Fitting a minibinder to a DUF1330 protein

Let's begin with a phenylalanine. It sits in a loop of our target, a DUF1330 domain-containing protein from Hyphomicrobiales, and shares the binding site with a helical proline and several charged side chains. Facing it was a minibinder of 71 residues. All the structures and binding outcomes here were computed, and none was measured.

The target sequence: MPAYVVIEVEVTEPAAYEEYRSQVPATIQKHGGKPLARGFTERLEGDTPFDRMSVIEFPDAETARTWFGSDEVRILNAMRQKSARSSAKLIVPS

The starting binder: MLKEILDKLEKAKGDIPRIGLLIMEAYVQAKKEGAKELVEVIRKNYDPSGDDDFAFKNKEEIIEAIRKYLQ

In silico complex, binder last:
Amino acid sequence: MPAYVVIEVEVTEPAAYEEYRSQVPATIQKHGGKPLARGFTERLEGDTPFDRMSVIEFPDAETARTWFGSDEVRILNAMRQKSARSSAKLIVPS
Amino acid sequence: MLKEILDKLEKAKGDIPRIGLLIMEAYVQAKKEGAKELVEVIRKNYDPSGDDDFAFKNKEEIIEAIRKYLQ
Repeated sequence: MPAYVVIEVEVTEPAAYEEYRSQVPATIQKHGGKPLARGFTERLEGDTPFDRMSVIEFPDAETARTWFGSDEVRILNAMRQKSARSSAKLIVPS
Repeated sequence: MLKEILDKLEKAKGDIPRIGLLIMEAYVQAKKEGAKELVEVIRKNYDPSGDDDFAFKNKEEIIEAIRKYLQ
């Protein structure tokens, strides 16, 4: 059953963020993931700082965890955290 | 600053990745300054279908909004 990684950001350092973002697609493809959506979000309610979102589909939750915890992605995640306010969450299927 | 970003945008003919990056720098700066109308012009011109993460359409509208804010 598919699982979904949801990454929310508020970009603070665009040049550094783009360096991170340019490298992420190859890692997603390598682990069998599929980018579903990305972009600015419209605030329907709430008061979080995040104004951009990415949704990535993986074949299952274990694959998503392996991708996110892989050495190369851990380096990229650190780049994201330095260039944006950000959270990452996994939607685990029941 | 927004004026320096505007000067760079006007010189960045055809360099789509550089233009997108400069627009995002303007977006971040506009948020810091509370330039709400400029922020909304930038957001509405985001192009989610583009190949680059920072893809925008109607770049001239964004440039004009920056000019108007700086008047």

In the starting model, the binder's second helix laid Leu21, Met24, Glu25 and Val28 against the target's Pro14. Our phenylalanine, Phe40, met the binder's Met24, Tyr27, Arg43, Tyr46 and Phe56, while an acidic binder loop faced the target's Arg21, Arg38 and Arg52. Both chains have an Arg43 and an Asp51, so I'll say whose I mean.

Round one tried M24W, and predicted binding dropped. The binder's methionine had rested against the target's Pro14 and Phe40. Tryptophan kept Pro14 and reached Val11 and Arg52 but left Phe40, and the acidic loop lost backbone hydrogen bonds. A bulky, rigid ring may have fitted here less easily than a flexible chain.

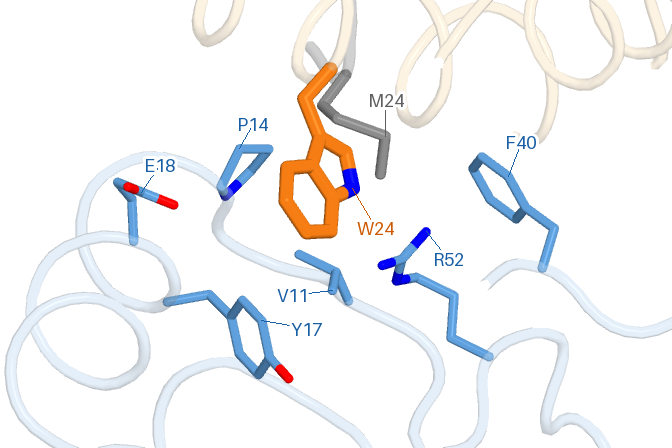
M24W, with the old side chain in gray, the new one in orange, and target residues including Pro14, Phe40 and Arg52 in blue. Dashes in these pictures mark polar contacts in a single prediction; the text follows the consensus of the predictions, so the two can differ.

Round two assessed L21A with G50S, and the predicted verdict was a loss. The binder's Leu21 had covered the target's Pro14 and Ala15, whereas alanine only grazed Pro14 and Glu18. Serine preserved the loop's backbone hydrogen bond to target Arg38. Lost nonpolar contact seems the likelier cause, though the mutations weren't separated.

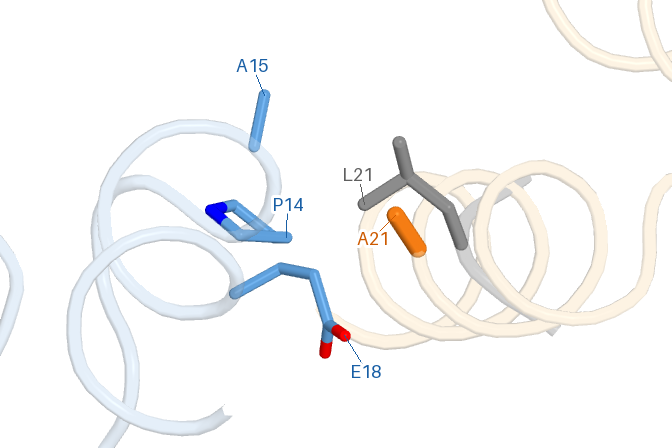
L21A beside the target's Pro14, Ala15 and Glu18.

In round three, E25R yielded a looser binder in the model. Both side chains lay against the target's Pro14, and the binder's Met24 even added contact with target Val11. The contacts don't explain why this charge reversal hurt.

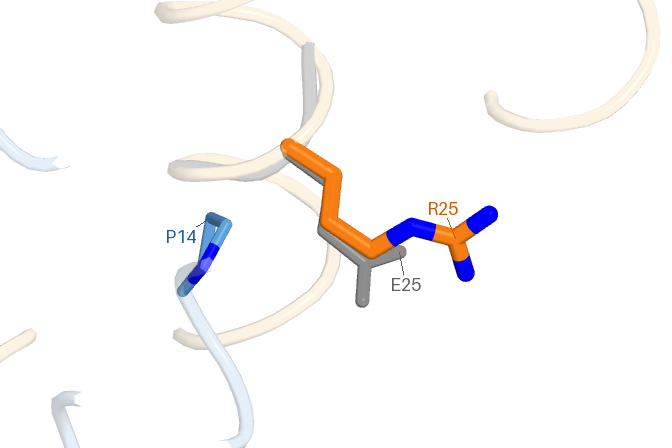
E25R next to the target's Pro14.

Round four combined Y27F and D52G, and predicted affinity rose far above that of the starting design. The binder's Tyr27 had touched the target's Phe40 and hydrogen-bonded to its Asp51, while phenylalanine merely brushed that aspartate. The binder's Lys31 lost its salt bridge there too, and its Arg43 left the target's Phe40 and Thr41.

In the loop, the binder's Asp52 had made a backbone hydrogen bond to target Arg38. Glycine paired backbone to backbone with Arg38 and also used its backbone to bond with the target's Arg21 and Arg52. Its flexibility plausibly let the loop settle among the arginines, but neither mutation can take sole credit. Both were carried forward.

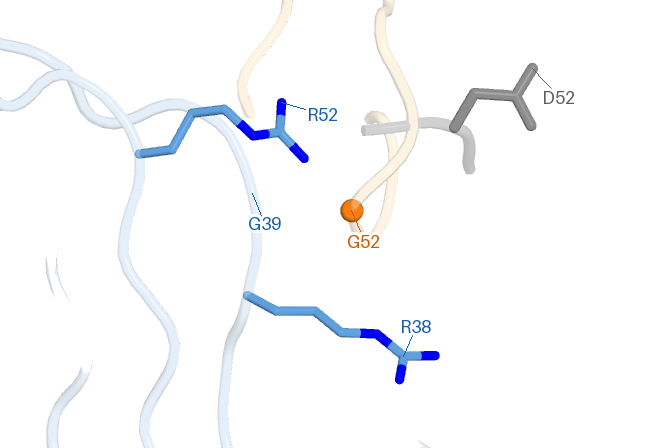
D52G near the target's Arg38, Gly39 and Arg52, with the old binder laid onto the new pose.

Round five tried R43I with D53S on this new design, and modelled binding fell sharply. Isoleucine, in the binder's third helix, removed a positive charge near the target's Arg43 and settled against its Phe40. Serine, however, gave up Asp53's salt bridge to target Arg21, leaving a backbone hydrogen bond to it, and the binder shifted. Either mutation could have been costly.

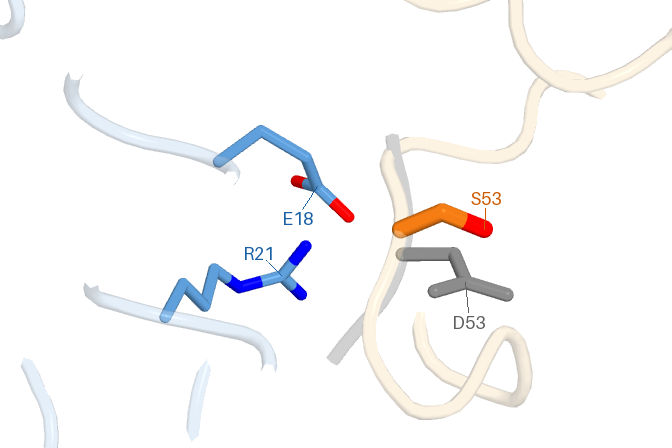
D53S by the target's Glu18 and Arg21, with the old binder superimposed on the new pose.

For round six, M24E with A55E, the computed verdict was a heavy loss. The binder's Met24 had spanned the target's Val11, Pro14 and Phe40. Glutamate kept only Pro14 of these, though it formed a salt bridge with Arg52, and the pose moved. Binder position 55 went from skimming Phe40 to no lasting contact. I suspect a charge was poorly tolerated in methionine's greasy surroundings.

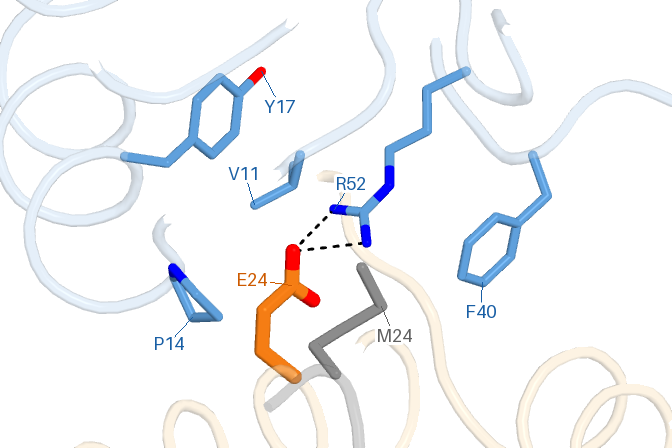
M24E among the target's Val11, Pro14, Tyr17, Phe40 and Arg52.

In round seven, F54Y and F56V yielded a much looser predicted binder. The binder's Phe54 had nestled among the target's Val11, Pro14, Tyr17, Glu18, Phe40 and Arg52. Tyrosine retained only Glu18, to which it hydrogen-bonded. Valine lost Phe56's contact with target Phe40, and the binder moved. Adding a hydroxyl to one ring and removing the other probably disrupted a hydrophobic cluster.

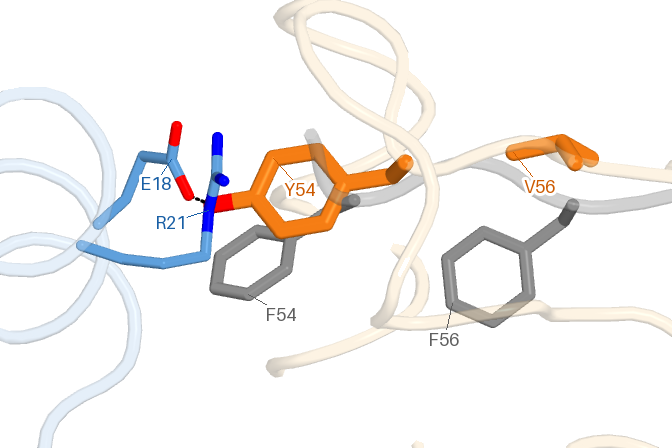
F54Y and F56V with the target's Glu18 and Arg21, the old binder overlaid on the new pose.

Round eight paired R43E with D53Y, and expected affinity sank far below the best design so far. The mutations reversed a charge near the target's Arg43 and removed the carboxylate that had paired with its Arg21. The binder couldn't be placed reliably, so I can't tell you what the new side chains touched.

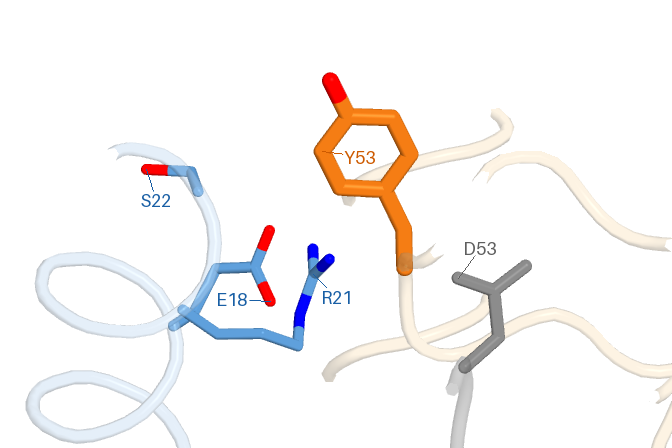
D53Y with the target's Glu18, Arg21 and Ser22.

Round nine tried L21V with D51A, and binding dropped steeply in the model. Valine still reached the target's Pro14 and Ala15 and added Glu18. Alanine, though, lost the salt bridge from the binder's Asp51 to target Arg38, and the pose changed. That points toward the missing charge without isolating it.

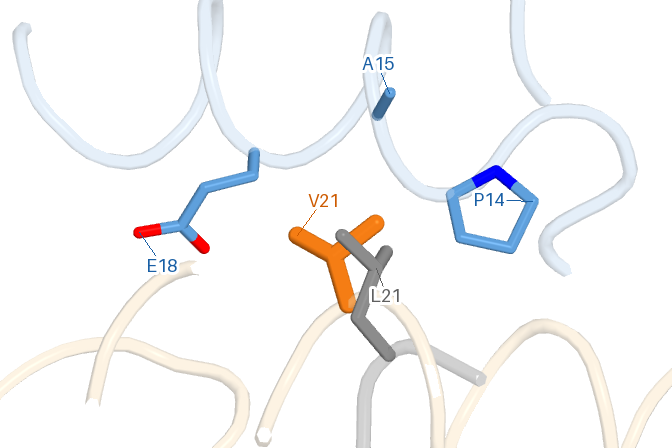
L21V against the target's Pro14, Ala15 and Glu18.

Round ten assessed R43Q alone, and the prediction was a large loss. You might have expected relief, since the binder's Arg43 had been close to the target's own Arg43. But glutamine lay against target Phe40, the binder's Tyr46 let go of target Asp51, and the binder's Asp51 lost its bridge to Arg38. Arginine apparently supported the wider arrangement despite the nearby like charge.

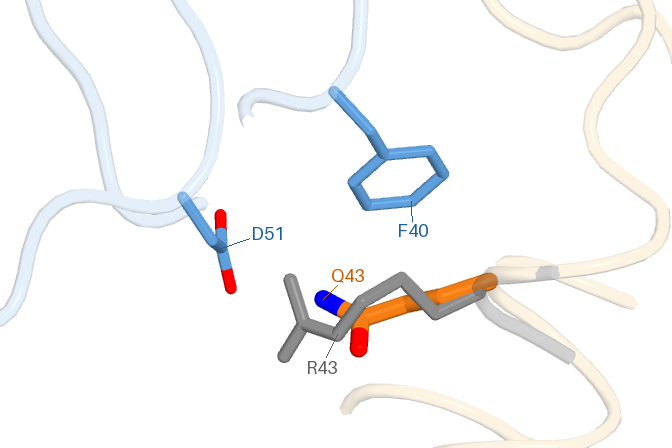
R43Q near the target's Phe40 and Asp51, with the old binder laid onto the new pose.

In round eleven, Y46E gave a far looser binder by prediction. The binder's Tyr46 had leaned on the target's Phe40 and Asp51, hydrogen-bonding to the latter. Glutamate instead contacted Gly39 and Phe40, bonded to Phe40's backbone and formed a salt bridge with target Arg52. The pose shifted, and the binder's Gly52 lost its backbone pairing with Arg38. New polar bonds seemingly couldn't replace the ring.

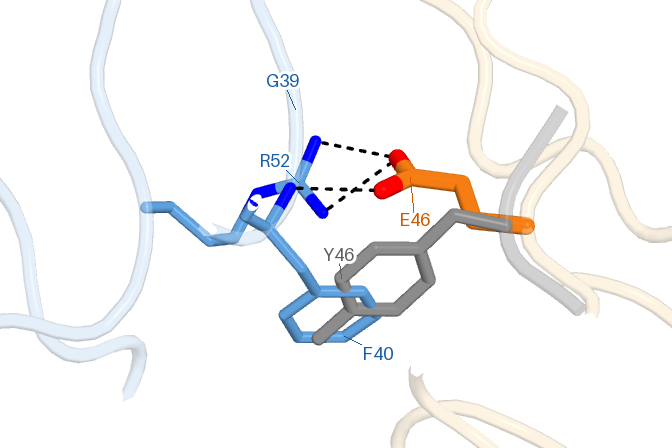
Y46E with the target's Gly39, Phe40 and Arg52, the old binder superimposed on the new pose.

With R43K and D51Y in round twelve, computed affinity fell far below the best design so far. Lysine kept the positive charge but went to the target's Phe40 and the backbone of Thr41. Tyrosine lost the salt bridge to target Arg38 and found no stable partner, and the binder shifted. Whether lysine alone could stand in for arginine remained open.

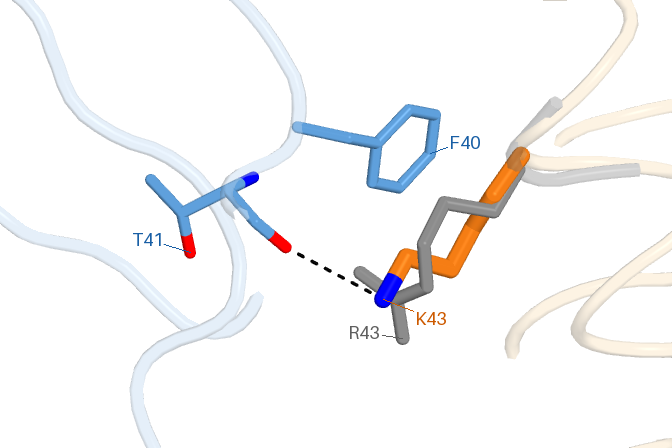
R43K beside the target's Phe40 and Thr41, with the old binder overlaid on the new pose.

Round thirteen tried Y46R with G52Y, and predicted binding dropped a long way. Arginine still touched the target's Phe40 and Asp51, now with a salt bridge to the aspartate. Tyrosine lost Gly52's backbone bonds to the target's arginines and scarcely reached Arg38, whose salt bridge passed from the binder's Asp51 to Asp53. A large residue may have denied the loop the shape that glycine allowed.

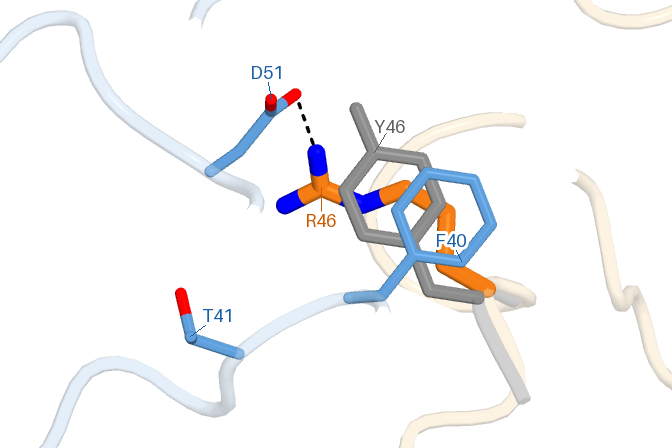
Y46R by the target's Phe40, Thr41 and Asp51.

Round fourteen assessed Y46F, and the computed verdict was a gain. Without the hydroxyl, the hydrogen bond to target Asp51 disappeared, but the ring stayed against that residue and Phe40. The binder's Arg43 now formed a salt bridge with the same aspartate, so removing the hydroxyl may have made room for a charged partner. This mutation was kept alongside Y27F and D52G.

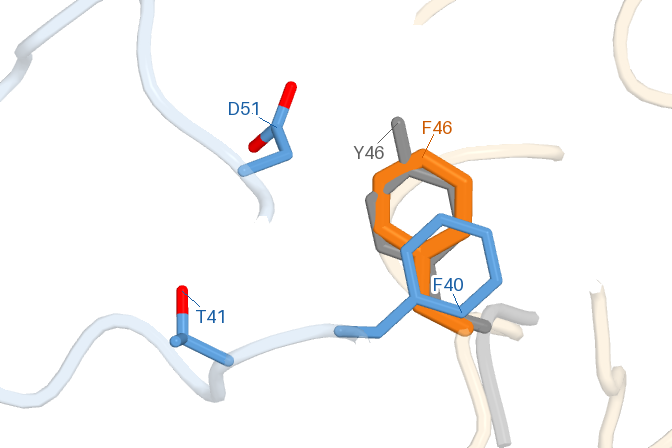
Y46F by the target's Phe40, Thr41 and Asp51.

In round fifteen, L21A with D51E yielded a much looser modelled binder. Alanine lost the target's Ala15 and hardly reached Pro14. Glutamate kept the charge of the binder's Asp51 but not its packing or salt bridge with target Arg38, and the binder's Phe54 came away from Phe40. Length may matter as well as charge at position 51, although the alanine could share the blame.

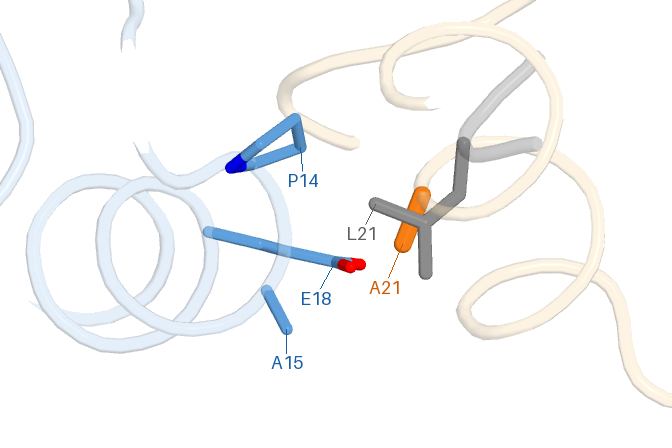
L21A facing the target's Pro14, Ala15 and Glu18.

Round sixteen combined M24W and D51Y, and predicted affinity sank far below the best design so far. This time tryptophan kept all of methionine's partners and added the target's Tyr17 and Arg52. Yet tyrosine lost the hold on target Arg38, the binder's Gly52 lost its bonds to Arg21 and Arg52, and the binder's Arg43 parted from target Asp51. Broader packing apparently didn't repay those losses.

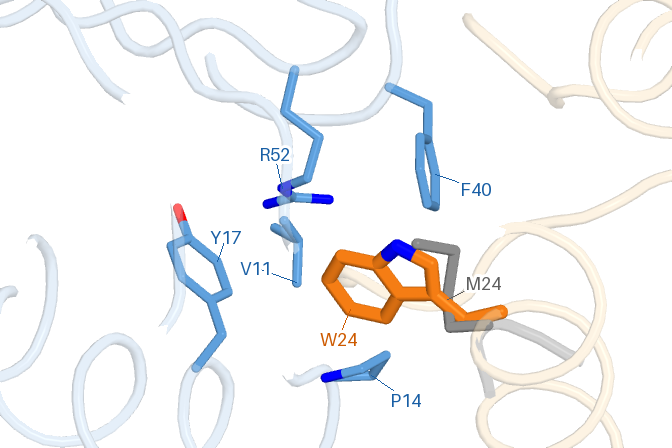
M24W among the target's Val11, Pro14, Tyr17, Phe40 and Arg52.

The best design overall was therefore that of round fourteen, carrying Y27F, D52G and Y46F. It was predicted to bind far better than the start, with a confidently modelled interface.

Its sequence: MLKEILDKLEKAKGDIPRIGLLIMEAFVQAKKEGAKELVEVIRKNFDPSGDGDFAFKNKEEIIEAIRKYLQ

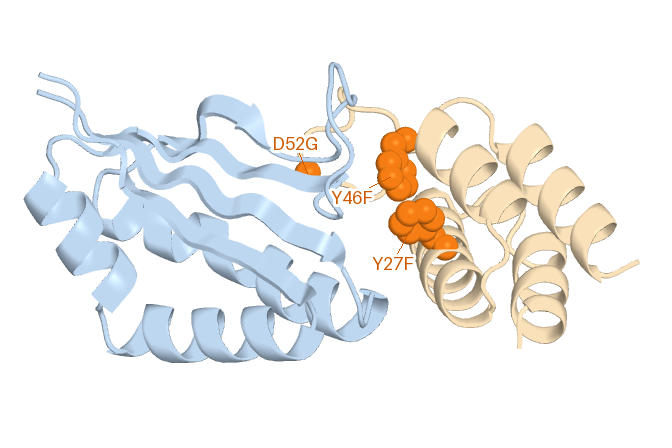
The whole final complex, with the target in pale blue, the binder in pale orange and the side chains that differ from the start as orange spheres.

So what does this target want? Around its Pro14 and Phe40, the predictions favored nonpolar cover from the binder: leucine at 21, flexible methionine at 24, and phenylalanines at 46, 54 and 56. Against the target's Arg21, Arg38 and Arg52, they favored a loop of Asp51, Gly52 and Asp53, with short acids making salt bridges on either side of a hydrogen-bonding backbone. They also favored arginine at binder position 43, which paired with the target's Asp51 once position 46 had lost its hydroxyl.

Among these, the evidence was most direct at 24, 43 and 46, since the other preferences came from paired mutations. The predictions argued against tryptophan at 24, arginine at 25, charges at 24 or 46, smaller residues at 21 or 56, a hydroxyl at 54, bulk at 52, and replacing either loop aspartate. Above all, they favored keeping the nonpolar cover and the loop's hold on the arginines together, even over gaining new contacts elsewhere.